The target is azurin, a bacterial copper protein: MFKQVLGGMALMAAFSAPVLAAECSVDIAGTDQMQFDKKAIEVSKSCKQFTVNLKHTGKLPRNVMGHNWVLTKTADMQAVEKDGIAAGLDNQYLKAGDTRVLAHTKVLGGGESDSVTFDVAKLAAGDDYTFFCSFPGHGALMKGTLKLVD

The starting design is a 70-residue minibinder: SPLIAEVRRALRQPPPEDAQVYIILLLKLRMELYQRAERGEPDDDETKELVDLYDKIAKALQKIMKEMQQ

The two are predicted to dock like this:
């Protein structure tokens, strides 16, 4: 019995690529109670890209309790939300080509999931960012802060 | 259902000049549908009508908001 290939398997465990992926993403849920399960998201400056994984944990259909995750500068939230109502559900309650929208998911119904990945370079230190659901009437409760951090 | 009658009456009127009437109706319809889901109520004809009325008010609101955009 000669040399087992123990060294190759040990090295693979040491560098733990999964740890880096977990630091550049977040899971967030939207509920039938019209709530996000998070009110603050921190994005590390070390990330080139950041991924948001949205899940609708409720049962209600997309057209009556739909949830998306939408990122804007805080100052733009109200105008984006208003224009989103006019855009309608078929456009994810977002104005087509709205450059104030930095990232967004689809509008989800109960049991559905969607992910969005955006370049961290879109964020500036010192700027205020808000994430919210743009479904009509949801943004008052379904909102939170997003910050670029070290 | 008093809510169904209220929404039907609102849809028979000319659209309001602002969005607030329809936003309030959407909130009422959403709360009723949420409460039915929490109680485990079946997807009966009345629940289906509430969903249909939600859709109609949402489309009417969308039309108002488009007209306001200039």
């Amino acid at each position: 019995m000669f040399k087992q290939v123990l060294g190759g398997m040990a090295l693979m465990a040491a560098f733990s690529a999964p740890v880096l992926a977990a630091e550049c993403s977040v899971d967030i849920a939207g509920t039938d109670q019209m709530q996000f399960d998070k009110k603050a998201i921190e994005v590390s400056k070390s990330c080139k890209q950041f991924t948001v994984n949205l899940k609708h944990t409720g049962k209600l259909p997309r057209n009556v309790m739909g949830h998306n995750w939408v990122l804007t500068k805080t100052a733009d939230m109200q105008a984006v939300e208003k224009d989103g109502i006019a855009a309608g559900l078929d456009n994810q309650y977002l104005k087509a080509g709205d450059t104030r929208v930095l990232a967004h998911t689809k509008v989800l119904g109960g049991g559905e999931s969607d992910s969005v990945t955006f370049d961290v370079a879109k964020l500036a230190a010192g700027d205020d960012y808000t994430f919210f659901c743009s479904f009509p009437g949801h943004g008052a409760l379904m909102k939170g802060t997003l910050k670029l951090v070290d | 259902s008093p809510l169904i009658a209220e929404v039907r009456r609102a849809l028979r009127q000319p659209p309001p000049e602002d969005a607030q009437v329809y936003i309030i109706l959407l909130l009422k319809l959403r709360m009723e549908l949420y409460q039915r889901a929490e109680r485990g109520e079946p997807d009966d004809d009345e629940t289906k009508e509430l969903v249909d009325l939600y859709d109609k008010i949402a489309k009417a609101l969308q039309k108002i908001m488009k007209e306001m955009q200039q």

The site on azurin combines nonpolar side chains (M34, L60, V64, M65, F135, P136) with polar ones (D32, Q33, N63), and extends to a helical stretch from K82 to A87. All structures and binding changes described here are computed predictions, not measurements.

Does A19P make the binder bind azurin better? Binder A19, in helix 2, has no lasting contact with the target.

Result: Yes, predicted binding rises sharply, and this mutant becomes the best design so far. P19 also stays off the target, but binder L27 now rests against azurin M34 and G137. Proline restricts the backbone, so it may help indirectly by positioning helix 2.

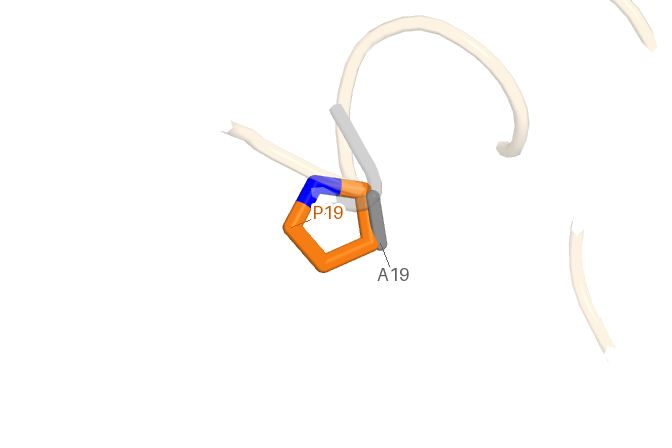
A19P, with no target residue near enough to draw; close-ups show old side chains in gray, new ones in orange and target residues in blue. These views use one predicted model apiece and draw its polar contacts as dashes; the discussion ignores those that don't recur across predictions.

What is the expected affinity change for L27K/Q62R? Binder L27 touches azurin M34 and G137, while Q62, in helix 3, hydrogen-bonds to the backbone of azurin A86 and A87.

Result: A large decrease. The mutant cannot be placed reliably on the target. A charge beside nonpolar surface could be responsible, as could losing glutamine's hydrogen bonds.

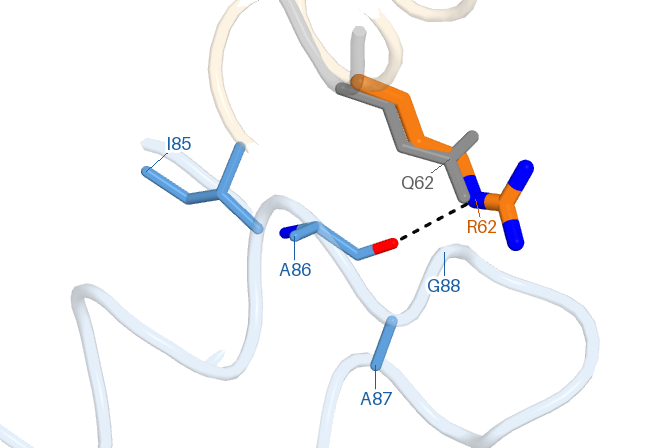
Q62R beside azurin I85, A86, A87 and G88.

If E46D/L61Q went into the binder, would the complex be more or less stable? Both sit in helix 3, where E46 makes no steady target contact and L61 leans on azurin I85.

Result: Much less stable in the prediction, with no dependable bound arrangement. A polar glutamine facing isoleucine is the likelier cause, though the swaps are not tested separately.

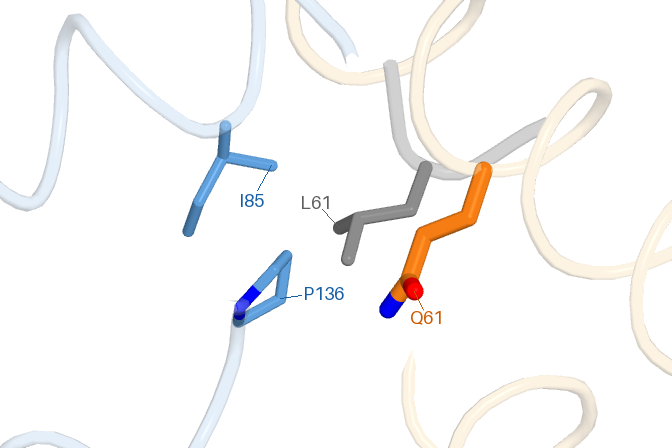
L61Q with azurin I85 and P136.

Is the effect of L27I/Q69N on affinity positive, negative or null? Binder L27 meets azurin M34 and G137, and Q69, near the end of helix 3, hydrogen-bonds to azurin D83 and touches A86.

Result: The predicted effect is strongly negative, and the binding geometry is uncertain. Asparagine may be too short to reach azurin D83, or isoleucine's branching near the backbone may suit helix 2 poorly.

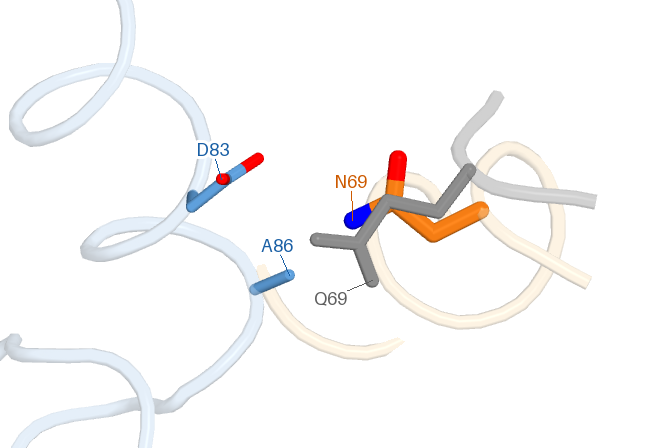
Q69N with azurin D83 and A86.

Does Y34L/L61F improve binding? Binder Y34, in helix 2, lies against azurin D32, Q33 and L60 and hydrogen-bonds to Q33. Binder L61 touches azurin I85.

Result: No, it is predicted to bind far worse. F61 still meets azurin I85, but L34 loses azurin Q33. Binder L27 also loses its contacts, and binder D55 its hydrogen bond to azurin N63. Leucine's side chain cannot hydrogen-bond, which may matter, although the bulkier F61 could also shift the fit.

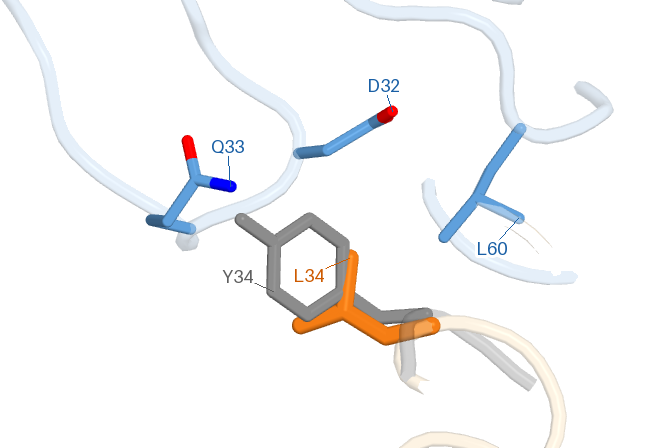
Y34L with azurin D32, Q33 and L60.

What affinity change is expected from R36K? Binder R36 sits in helix 2 without a persistent partner on azurin.

Result: A large decrease, and no trustworthy model of the complex. The swap keeps the positive charge, and the interface contacts do not explain the loss.

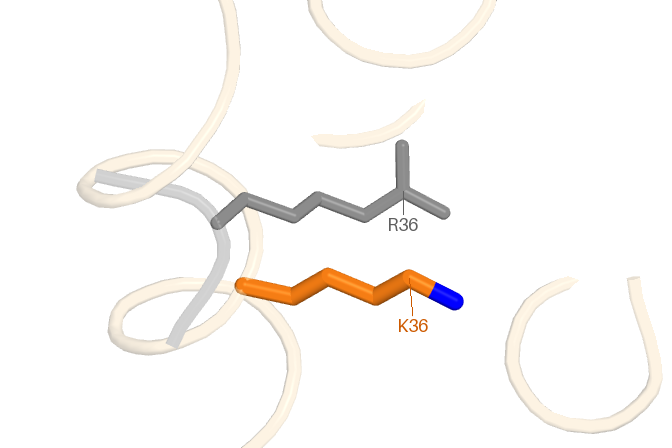
R36K laid onto the earlier design's pose, with no target residue close enough to draw.

Would Y34H/K66G make the complex more or less stable? Binder Y34 touches azurin D32, Q33 and L60, and K66, in helix 3, rests on azurin A86.

Result: The modelled complex is far less stable, and its arrangement is unclear. Histidine may lack tyrosine's reach, and flexible glycine may loosen the helix.

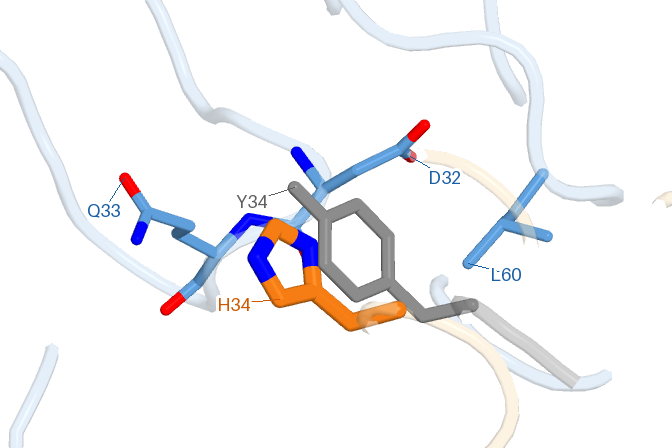
Y34H with azurin D32, Q33 and L60.

Is the effect of I23T/Y34E positive, negative or null? Binder I23, in helix 2, only grazes azurin I85 and G137, while Y34 supplies the hydrogen bond to azurin Q33.

Result: Strongly negative for computed affinity. T23 has no steady contact, and E34 touches azurin D32 and M65 but not Q33. Binder A37 and V51 pick up azurin L60 and V64 respectively, while binder L27 disengages. An acid next to azurin D32 may be repelled, and the lost tyrosine ring is a suspect common to all three Y34 mutants.

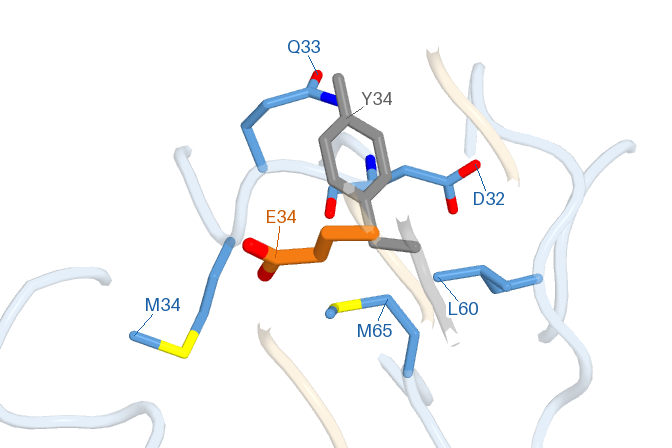
Y34E among azurin D32, Q33, M34, L60 and M65.

Does Y54H/I64Q make the binder hold azurin better? In helix 3, Y54 contacts azurin N63, V64 and F135 and hydrogen-bonds to the V64 backbone. Binder I64 has no regular target contact.

Result: Yes, predicted binding goes up greatly, and both swaps join A19P in the best design so far. H54 touches azurin V64 and hydrogen-bonds to the N63 backbone, while binder Q64 stays off the target. Binder R30 leaves azurin M34, settles against V64 and F135, and takes over the bond to the V64 backbone. Binder L27 loses azurin G137, and binder Y34 loses azurin L60. The smaller histidine may make room for the arginine, but a contribution from I64Q cannot be excluded.

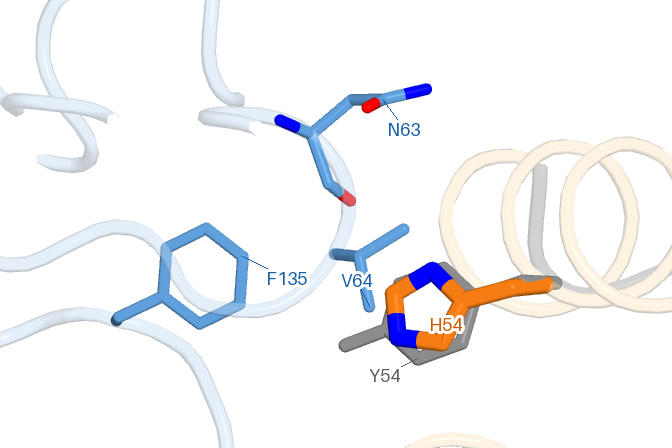
Y54H with azurin N63, V64 and F135.

What is the expected affinity change for L27A? Binder L27 now touches only azurin M34.

Result: None to speak of, so leucine stays. A27 loses that contact, and binder R30 returns from azurin V64 and F135 to M34. Binder H54 gains azurin F135, and binder Y34 regains azurin L60. These neighbours may make up for the missing leucine.

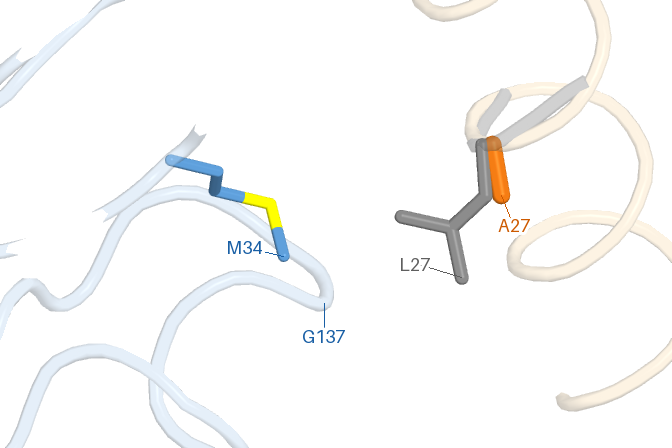
L27A with azurin M34 and G137.

With K66A in the binder, would the complex be more or less stable? The lysine lies against azurin A86.

Result: About equally stable by prediction, and the swap is not kept. Alanine just brushes azurin A86, suggesting that lysine's length and charge add little.

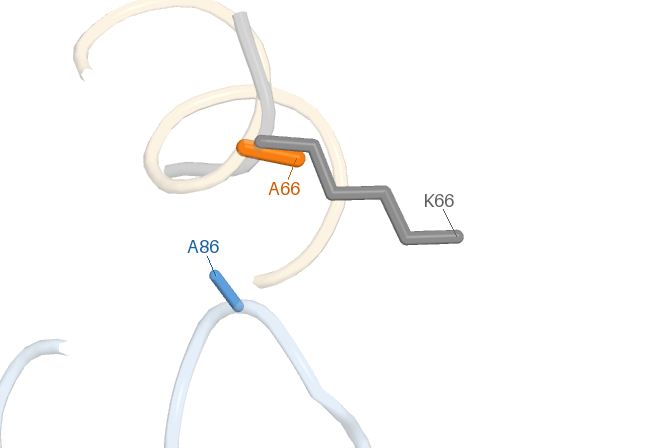
K66A beside azurin A86.

Is the effect of H54F on affinity positive, negative or null? Binder H54 bonds to the backbone of azurin N63 and touches V64.

Result: Essentially null as modelled, so histidine remains. F54 gives up the hydrogen bond but contacts azurin N63, V64 and F135, while binder R30 moves back to azurin M34. Broader packing plausibly offsets the lost polar bonds.

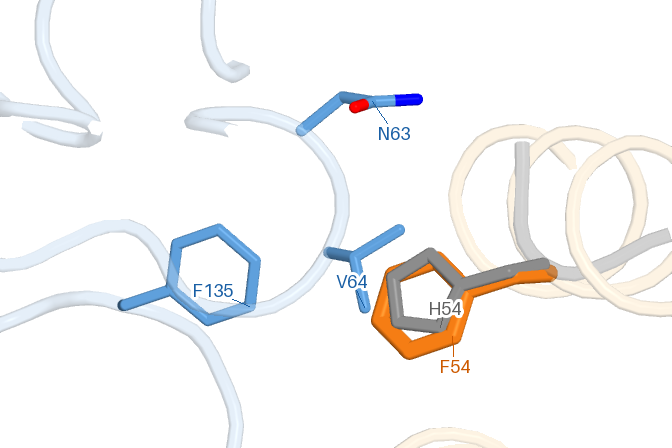
H54F with azurin N63, V64 and F135.

Does H54W strengthen binding? It puts a double ring where binder H54 meets azurin N63 and V64.

Result: No, predicted binding is much worse. W54 keeps the bond to azurin's N63 backbone and touches N63, V64 and F135, but binder R30 and V51 both stop packing against azurin V64. Since histidine and phenylalanine fare alike, tryptophan is probably large enough to crowd its neighbours.

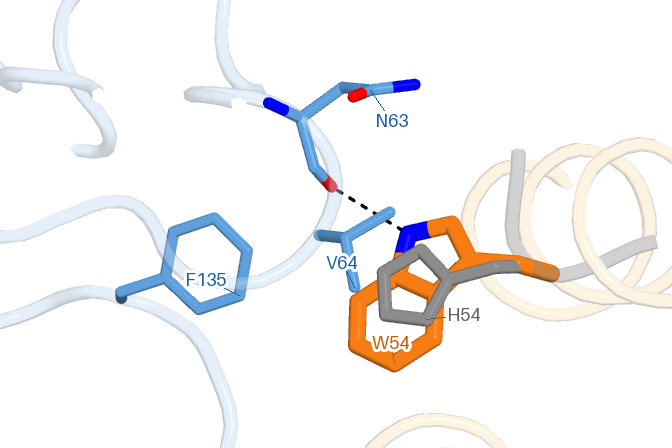
H54W with azurin N63, V64 and F135.

What change in affinity is expected for A58Y? Binder A58, in helix 3, lightly touches azurin Y93.

Result: A large decrease. No convincing bound structure emerges, so the cause is uncertain, but tyrosine may not fit the space that alanine occupies.

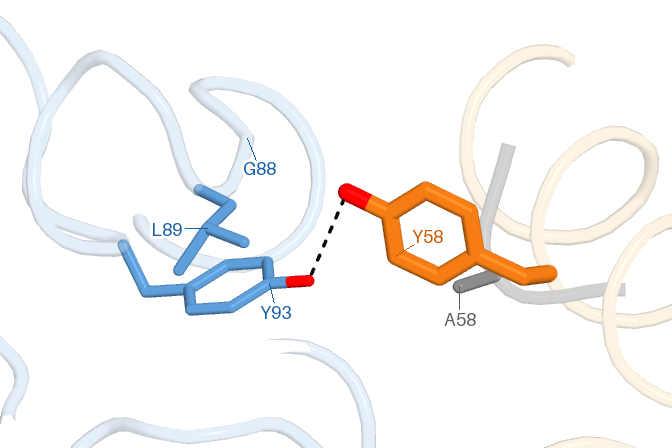
A58Y near azurin G88, L89 and Y93.

Would M65I/K66R leave the complex more or less stable? Binder M65, in helix 3, covers azurin K82, I85 and A86, and binder K66 also meets A86.

Result: Predicted stability is about the same, and neither swap is carried forward. I65 covers the same residues, and R66 adds a hydrogen bond to azurin's A86 backbone. Another nonpolar side chain appears able to stand in for methionine.

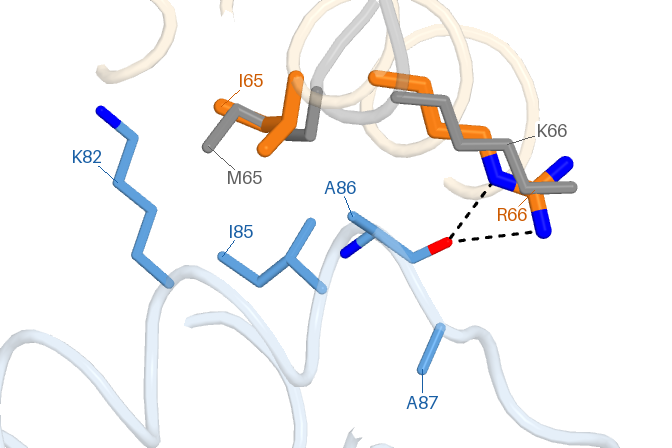
M65I/K66R with azurin K82, I85, A86 and A87.

Is the effect of L26G/K66Q positive, negative or null? Binder L26, in helix 2, skims azurin P136, and K66 touches azurin A86.

Result: About null for predicted affinity, so the best design so far is unchanged. G26 has no steady contact, and Q66 hydrogen-bonds to azurin's A86 backbone. Binder L61 gains azurin P136 as binder V51 loses azurin V64. Both swapped positions seem peripheral.

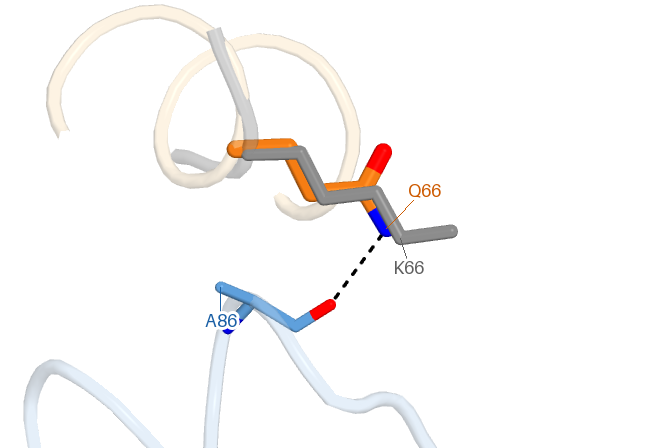
K66Q beside azurin A86.

The best design overall, predicted to bind far better than the start, carries A19P/Y54H/I64Q: SPLIAEVRRALRQPPPEDPQVYIILLLKLRMELYQRAERGEPDDDETKELVDLHDKIAKALQKQMKEMQQ

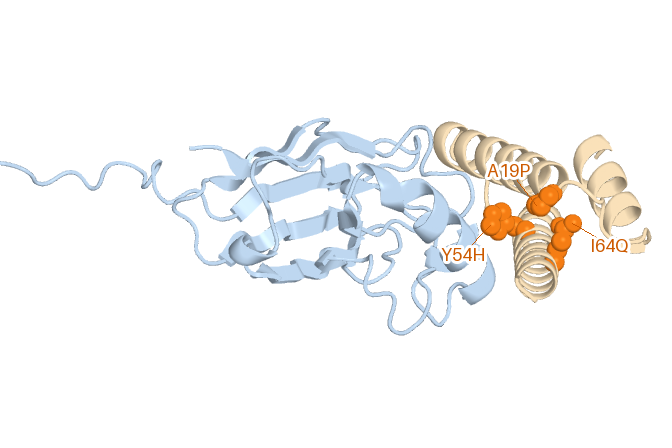
The final complex, with azurin pale blue, the binder pale orange and side chains that differ from the start as orange spheres.

The predictions favor a binder that surrounds azurin V64 with R30, nonpolar L33 and V51, and a modest ring at position 54, either histidine or phenylalanine. In the best design, R30 also hydrogen-bonds to azurin H138 and the backbone of V64 and P136. Away from the contacts, they favor proline at binder position 19 and arginine at 36.

They also favor keeping binder Y34 for its ring and its bond to azurin Q33, L61 against azurin I85, and a nonpolar residue at binder position 65. Glutamines at binder positions 62 and 69 reach azurin's A86/A87 backbone and D83 respectively. The evidence for these positions comes from paired swaps, so it is less certain.

Binder position 66 accepts alanine, arginine or glutamine, and 27 accepts alanine. The predictions argue against tryptophan at 54 and tyrosine at 58, and more tentatively against a charge at 27, an acid at 34 or a polar side chain at 61.